# Side-chain swaps in a minibinder against a clostridial alkaline-shock protein

An exposed strand edge poses two chemical problems for a binder. Its backbone needs hydrogen-bond partners to replace water, and the surrounding side chains need a complementary surface. On the alkaline-shock protein from Clostridia, such an edge lay among helices and loops bearing nonpolar, polar and charged groups. All structures, and all gains or losses in binding, were computed rather than measured.

Target sequence: MENNNNLGQVKISNDVIVTIAGLAALEVEGVETITSLTDKLLKNNGVKIQIEDGKVTLDVVITVEYGMSIPDVSSKVQENVKNTVETMTGLEVSQVNIQVQEISFKKEREEKELAKQAKKEEAKLAKQAKKEEARQTTK

Starting binder: SNSEFPLPIKVDLEGDEEDIRAVRQQIEDSIKYLPEGVTYTMSMVPKGKRARLTAEFTRNPKEEN

The two are predicted to dock like this:
């Protein structure tokens, strides 16, 4: 555990640390991966790093699935990111700050769209039935 | 350690007003399950058919041991 590791890791490993943190965040149930086009177009993938006195602070932006507890998911992200980065790099992680910037309604939107289509089909069939009934009764 | 998770947790969302109201309600329903010493602020601002929701979960500034 000499100074050699600290000097090499600090200079070369910031991008590696950011990558490790991002992957660790994505492992947590309830975290949707890169879901916003704006965040996806950014190179950071929603992770920023700051190193001070050999300690790492990470700022992680996530999207959470609707219906998941935001505090619970965020806490699990904090824990998994800290543990994974410390294990893989040997650096001490002093803070993992979480910002939830999106909620994914993908599952709920798909269910709502299916329900809307079903109601639209029912209304269309009912309208066709009324139209045919009117034609038969008058002619 | 399991004695403390880093705070704050920040929420900053914009979307369809109906969806944002659903998230607001979900957060309000989950408040009673927050650990002791954790508080929150939350604000929703309508923007026509859309809305913006911000919230922050913070550790209570009272004493801690």
């Amino acid at each position: 555990m000499e100074n050699n590791n600290n000097l090499g890791q600090v200079k070369i490993s910031n991008d590696v640390i950011v990558t490790i943190a991002g992957l660790a965040a994505l492992e947590v149930e309830g975290v949707e991966t890169i879901t916003s086009l704006t965040d996806k177009l950014l190179k950071n993938n929603g992770v920023k790093i700051q190193i001070e006195d050999g300690k790492v602070t990470l700022d992680v932006v996530i999207t959470v699935e609707y219906g998941m507890s935001i505090p619970d998911v965020s806490s699990k992200v904090q824990e998994n990111v800290k543990n994974t980065v410390e294990t893989m790099t040997g650096l001490e992680v002093s803070q993992v700050n979480i910002q939830v910037q999106e909620i994914s309604f993908k599952k709920e939107r798909e269910e709502k769209e299916l329900a809307k289509q079903a109601k639209k089909e029912e209304a269309k069939l009912a309208k066709q039935a009324k139209k045919e009934e009117a034609r038969q009764t008058t002619k | 350690s399991n004695s403390e998770f880093p705070l704050p947790i920040k929420v900053d969302l914009e979307g369809d007003e109906e969806d944002i109201r659903a998230v607001r309600q979900q957060i309000e329903d989950s408040i009673k399950y927050l650990p002791e010493g954790v508080t929150y602020t939350m604000s929703m601002v309508p923007k026509g058919k859309r809305a913006r929701l911000t919230a922050e979960f913070t550790r209570n500034p009272k004493e801690e041991n």

The 65-residue binder paired its first strand with target Ile98 and Val100 and laid its helix against target Tyr66, Ile70 and Phe105. Each variant was made from, and compared with, the best design so far, called the reference. All swaps were in the binder, and residues numbered above 65 belong to the target.

## Serine 3 to proline, phenylalanine 57 to isoleucine

Ser3, in a loop, had no lasting contact, while Phe57, on the third strand, rested on target Pro71. With these swaps, predicted association deteriorated. No reliable pose emerged to show which was responsible.

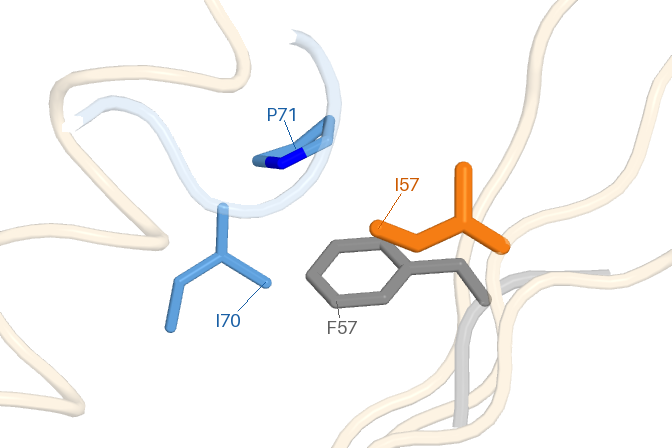
Phenylalanine 57 to isoleucine, with the old side chain gray, the new one orange, and target Ile70 and Pro71 blue. Dashes in these pictures mark polar contacts in a single prediction; only those that persist from model to model count as bonds in the text.

## Aspartate 12 to tyrosine, phenylalanine 57 to valine

Asp12, on the first strand, paired its backbone with target Val100, and Phe57 covered Pro71. Computed affinity worsened, and the binder could not be placed confidently. A smaller residue at 57 may have covered the proline poorly.

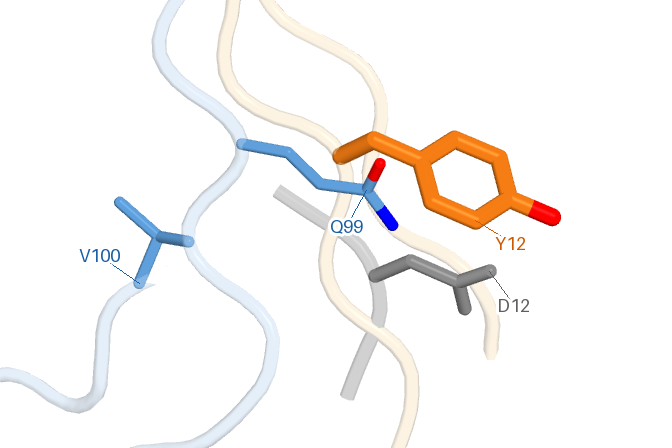
Aspartate 12 to tyrosine, beside target Gln99 and Val100.

## Alanine 22 to arginine, serine 30 to glutamine

On the helix, Ala22 touched target Tyr66 and Ser30 had no stable partner. The pair was predicted to benefit binding and entered the reference. Arg22 lay against Tyr66 and Phe105 and formed a salt bridge with Glu108, despite the nearby positive Lys112, while Gln30 reached Ser69. Either longer side chain could have helped by spanning a gap.

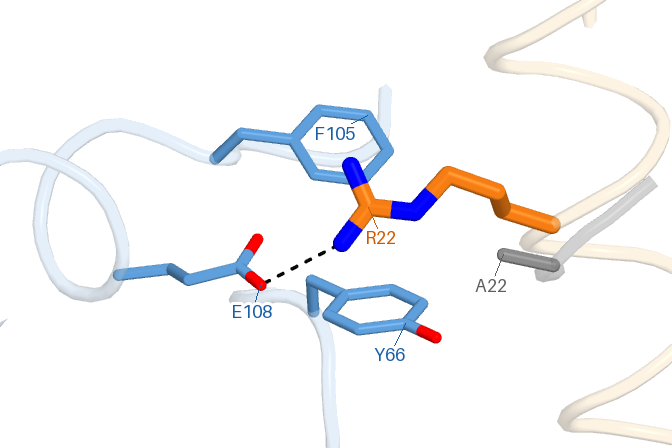
Alanine 22 to arginine, with target Tyr66, Phe105 and Glu108.

## Isoleucine 9 to histidine, lysine 10 to threonine, aspartate 12 to methionine, phenylalanine 57 to asparagine

Ile9 touched target Pro71 and Ser74, and Phe57 also met Pro71. Lys10 lay against Gln99 and, with Asp12, supplied the backbone pairing. Modeling suggested looser binding and gave no dependable pose. Polar replacements at 9 and 57 may have spoiled the packing around Pro71.

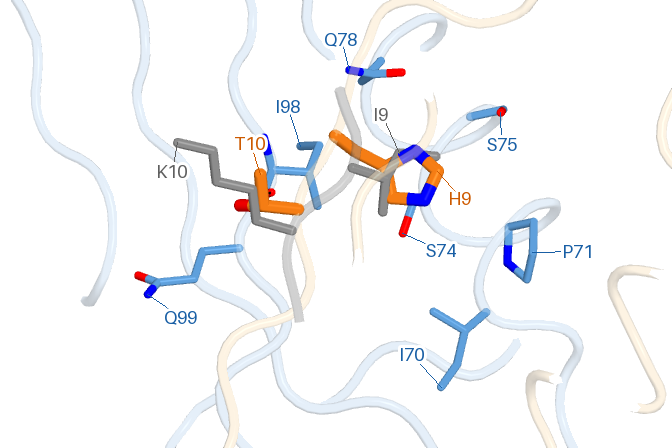
Isoleucine 9 to histidine and lysine 10 to threonine, near target Pro71, Ser74, Ile98 and Gln99.

## Arginine 22 to leucine, isoleucine 27 to leucine

Arg22 engaged target Tyr66, Phe105 and Glu108, while Ile27, further along the helix, touched Ile70. Predicted association held, and the reference was unchanged. Leu22 kept only Tyr66, but Leu27 added Pro71, and contacts appeared at binder Pro8, Val23 and Gln30. These gains may have offset the lost salt bridge.

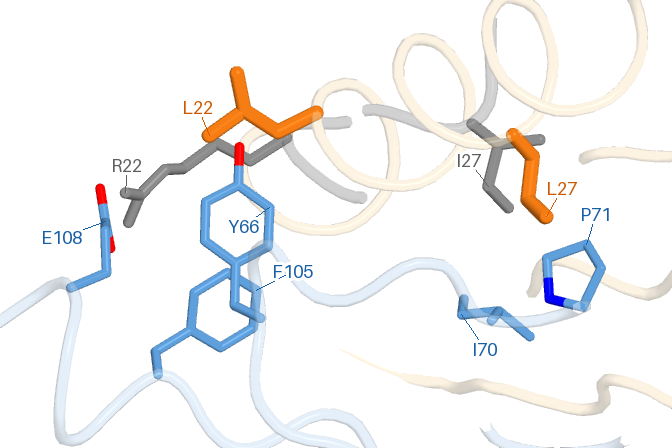
Arginine 22 and isoleucine 27 to leucine, with target Tyr66, Ile70, Pro71, Phe105 and Glu108.

## Proline 8 to glutamate, glutamate 14 to leucine

On the first strand, Pro8 grazed target Gln78 and Ile98, and Glu14 had no regular partner. Computed affinity was maintained, and neither swap was kept. Glu8 paired its backbone with Ile98, and binder Phe5 gained Lys82, Ser94 and Gln95. These additions did not explain the flat result.

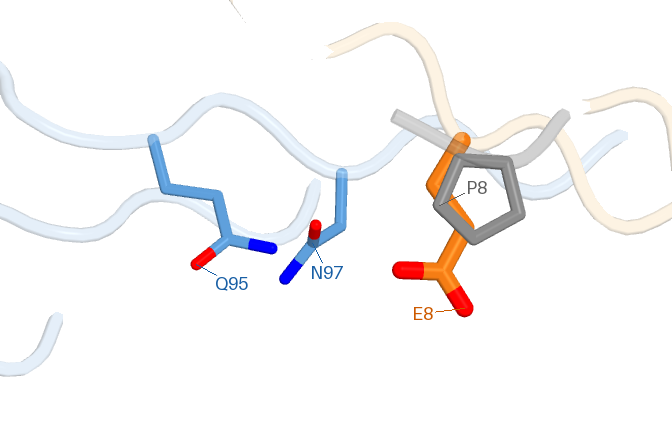
Proline 8 to glutamate, near target Gln95 and Asn97.

## Arginine 22 to leucine, glutamine 26 to aspartate, glutamine 30 to serine

Arg22 contacted target Tyr66, Phe105 and Glu108, and Gln30 touched Ser69. Between them, Gln26 lay on Tyr66 and hydrogen-bonded to the backbone of Gly67 and Met68. The combination was predicted to be detrimental. Leu22 lost the salt bridge and Asp26 scarcely reached the loop, although Ser30 bonded to Ser69 and touched Pro71. Aspartate, shorter and lacking an amide donor, was probably a poor substitute for glutamine.

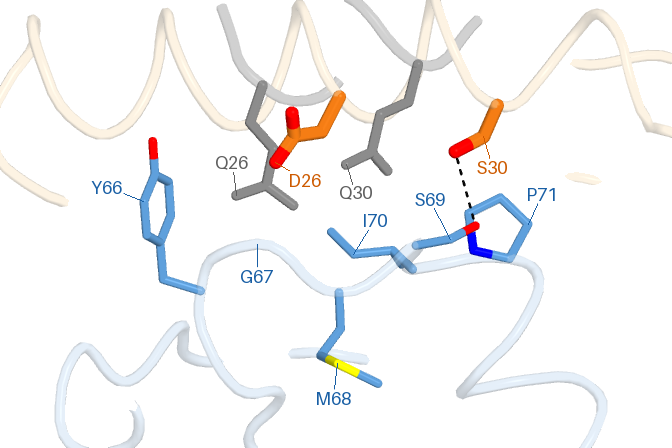
Glutamine 30 to serine and glutamine 26 to aspartate, along target Tyr66 through Pro71.

## Proline 8 to glutamate, leucine 13 to lysine, glutamine 26 to phenylalanine

Pro8 made only glancing contacts, Leu13 on the same strand nestled against target Val100 through Ile103, and Gln26 bonded to the Gly67 loop. Modeling indicated much looser binding, without a trustworthy pose. Since Glu8 had been tolerated earlier, burying a charge at 13 or losing hydrogen bonds at 26 seemed the likelier cause.

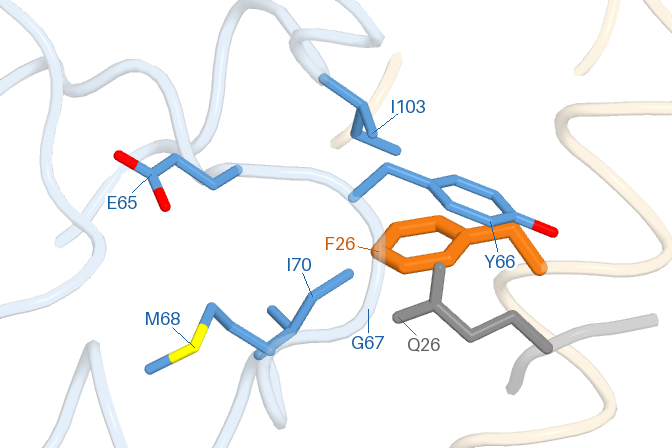
Glutamine 26 to phenylalanine, near target Tyr66, Gly67, Met68, Ile70 and Ile103.

## Arginine 22 to isoleucine, phenylalanine 57 to valine

Arg22 reached target Tyr66, Phe105 and Glu108, and Phe57 rested on Pro71. With both replaced, predicted association deteriorated sharply. The pose was unresolved, but weakening two separate patches at once may account for the size of the loss.

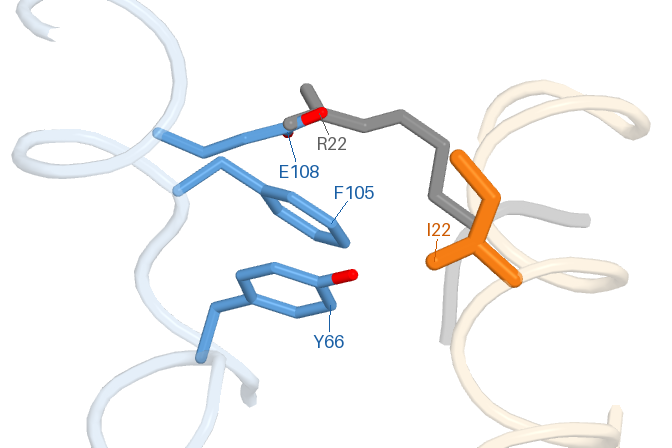
Arginine 22 to isoleucine, with target Tyr66, Phe105 and Glu108.

## Proline 8 to threonine, isoleucine 27 to leucine

Pro8 brushed target Gln78 and Ile98, and Ile27 touched Ile70. Computed affinity improved, and both swaps were carried forward. Thr8 paired its backbone with Ile98, Leu27 spanned Ile70 and Pro71, and binder Phe5 gained Lys82, Ser94 and Gln95. Fuller pairing and packing plausibly helped, but similar contacts had appeared separately in neutral variants, so neither swap could be credited alone.

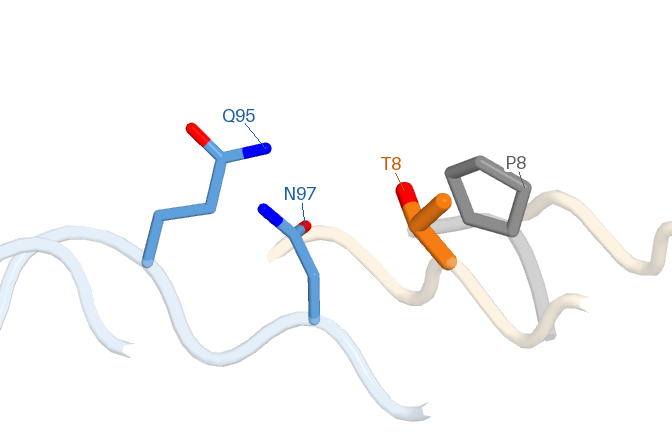
Proline 8 to threonine, near target Gln95 and Asn97.

## Aspartate 19 to tyrosine, glutamine 26 to methionine

On the helix, Asp19 touched target Phe105, while Gln26 met Tyr66 and bonded to the Gly67 backbone. These swaps were predicted to harm binding. Tyr19 added a bond to the Ile103 backbone, and Met26 contacted Tyr66, Ile70 and Ile103. However, the Gly67 bond vanished, binder Arg22 and Val23 left Tyr66, and Leu13 left Val100, suggesting a poorer overall fit.

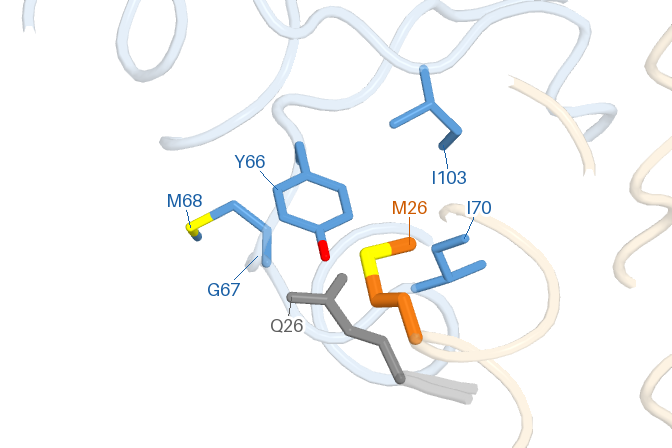
Glutamine 26 to methionine, among target Tyr66, Gly67, Met68, Ile70 and Ile103.

## Leucine 7 to proline, lysine 10 to threonine, glutamine 25 to aspartate, glutamate 28 to arginine

Loop residue Leu7 touched target Ser75, and Lys10 lay against Gln99 in the paired strand. Helical Gln25 and Glu28 had no persistent contacts. The modeled complex suggested tighter binding, and this variant became the reference. Thr10 kept the pairing and added a bond to the Ile98 backbone, while Pro7 skimmed Asn97. Binder Thr8 gained bonds to Gln78 and contact with Gln95 as Phe5 lost packing. The strand may have seated better, though no swap was isolated.

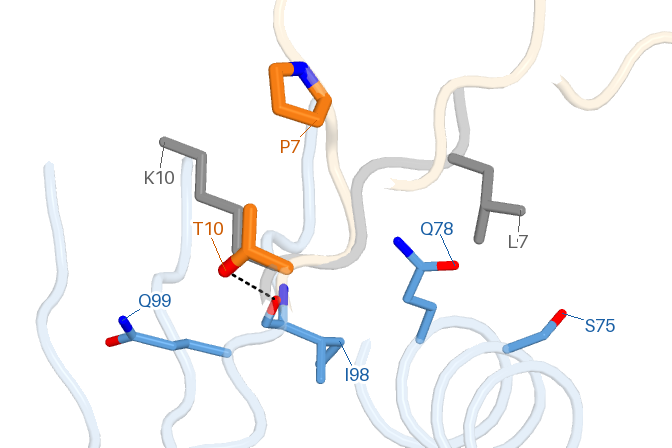
Lysine 10 to threonine and leucine 7 to proline, with target Ser75, Gln78, Ile98 and Gln99.

## Glutamate 14 to isoleucine, threonine 39 to glycine, lysine 47 to arginine

None of these residues, on the first and second strands, consistently touched the target. Predicted association held, and the swaps were not retained. The replacements also stayed clear of the interface, which probably explained the result, although binder Arg22 regained Phe105.

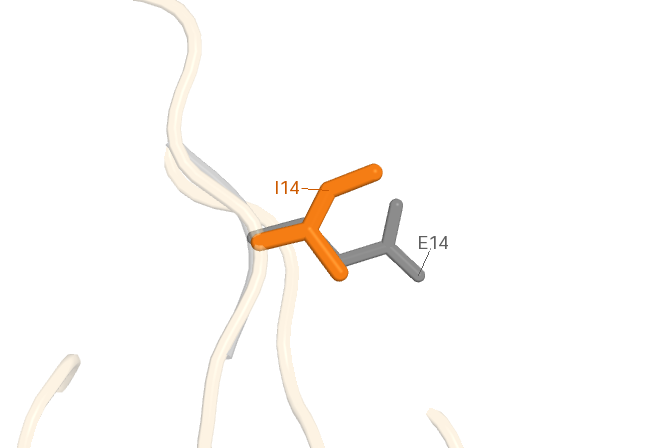
Glutamate 14 to isoleucine, with no target residue close enough to draw.

## Threonine 8 to proline, arginine 22 to leucine

Thr8 bonded to target Gln78 and Ile98 and touched Gln95, while Arg22 engaged Tyr66 and Glu108. Computed affinity worsened greatly. Pro8 only grazed Gln78 and Ile98, and Leu22 kept Tyr66 without the salt bridge. Losing polar anchors on both strand and helix was the likely cause.

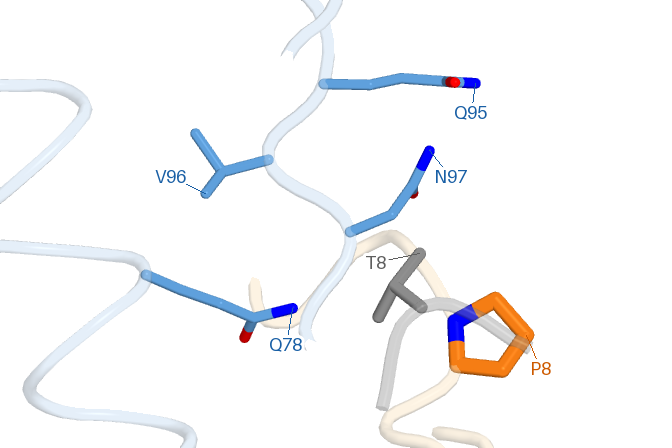
Threonine 8 to proline, beside target Gln78, Gln95, Val96 and Asn97.

## Aspartate 29 to glutamate, methionine 44 to phenylalanine, glutamate 56 to aspartate

These residues, on the helix, second strand and third strand respectively, lacked stable target contacts. The swaps were predicted to be beneficial and joined the reference. The new residues likewise found no target partner, and binder Thr8 lost Gln95, so the contacts did not explain the gain.

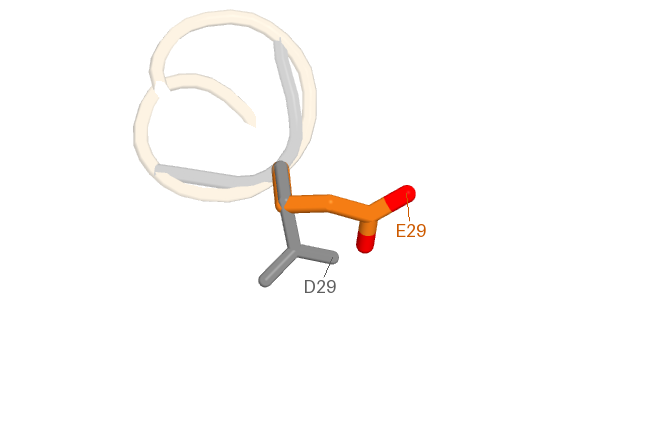
Aspartate 29 to glutamate, with no target residue near enough to show.

## Threonine 10 to leucine, arginine 59 to tyrosine

Thr10 paired with target Ile98 and Val100 and made its extra bond to Ile98. Arg59, on the third strand, brushed Ser75. The model suggested looser binding. Leu10 kept the pairing and touched Gln99, Tyr59 bonded to Ser75, and binder Thr8 traded a Gln78 bond for bonds to Asn97. Leucine has no hydroxyl to make the extra Ile98 bond, which may have contributed.

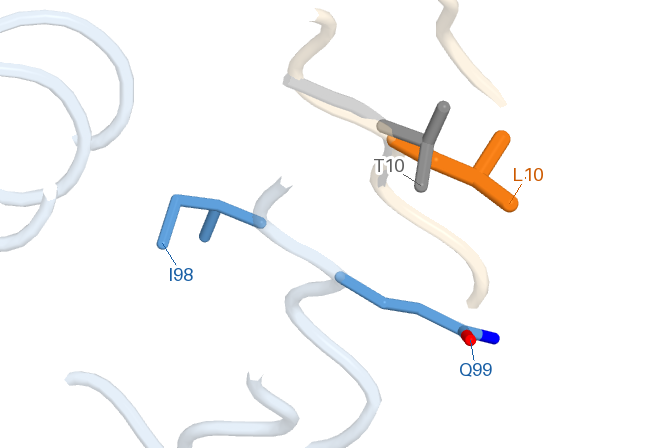
Threonine 10 to leucine, beside target Ile98 and Gln99.

## Threonine 8 to proline, glutamine 26 to leucine

Thr8 hydrogen-bonded to target Gln78 and Ile98, and Gln26 to Tyr66 and Gly67. With this pair, predicted association deteriorated. Pro8 kept the Ile98 pairing but lost Gln78, Leu26 merely rested on Tyr66, and binder Thr10 lost its extra bond. New contacts from Pro7 to Gln78, Gln95 and Val96 apparently did not compensate for the missing polar side chains.

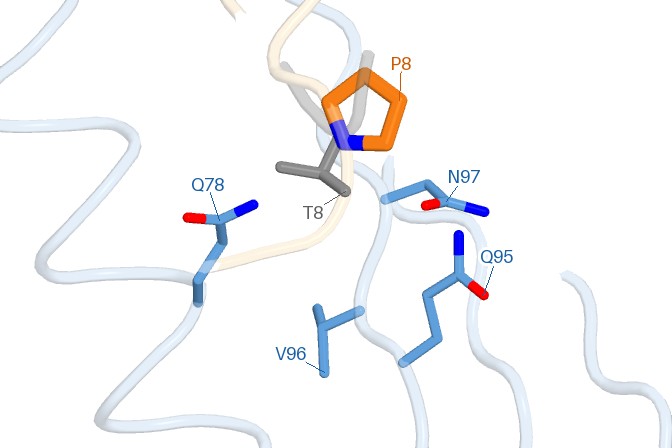
Threonine 8 to proline, with target Gln78 and Gln95 through Asn97.

## The final design and what the target favored

The best design was predicted to bind far better than the start, with a confidently modeled interface. It differed by carrying Pro7, Thr8, Thr10, Arg22, Asp25, Leu27, Arg28, Glu29, Gln30, Phe44 and Asp56.

Final binder: SNSEFPPTITVDLEGDEEDIRRVRDQLREQIKYLPEGVTYTMSFVPKGKRARLTADFTRNPKEEN

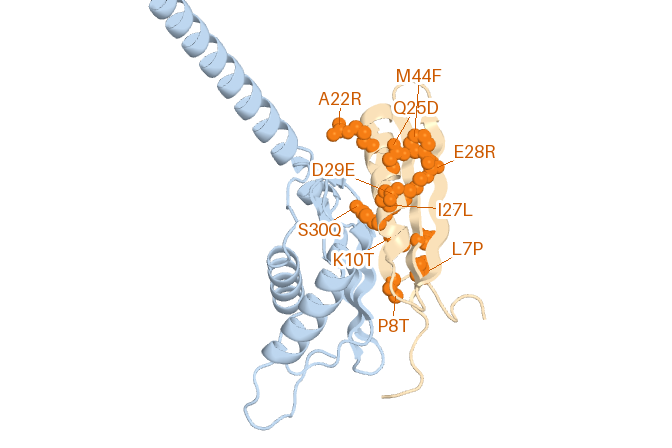
The final complex, with the target pale blue, the binder pale orange, and side chains that differ from the start as orange spheres.

Because swaps always came in groups, preferences at single positions remain inferences. The predictions favored a strand at binder positions 8 to 12 paired with target Ile98 and Val100, with small hydroxyl-bearing residues at 8 and 10 bonding to Gln78 and the Ile98 backbone. Nonpolar Ile9, Val11 and Leu13 supplied the packing alongside.

On the helix, they favored long polar side chains: arginine at 22 to cross target Tyr66 and reach Glu108, and glutamines at 26 and 30 to bond with the backbone of Gly67, Met68 and Ile70. Binder Val23 covered Tyr66 and Ile103, while Leu27, Leu34 and Phe57 gathered around Pro71.

The predictions disfavored variants with a smaller residue at 57, lysine at 13, a return to proline at 8, or an acidic or nonpolar replacement for Gln26. Overall, they favored a binder that hydrogen-bonded to the target's exposed backbone while keeping the neighboring nonpolar patches covered.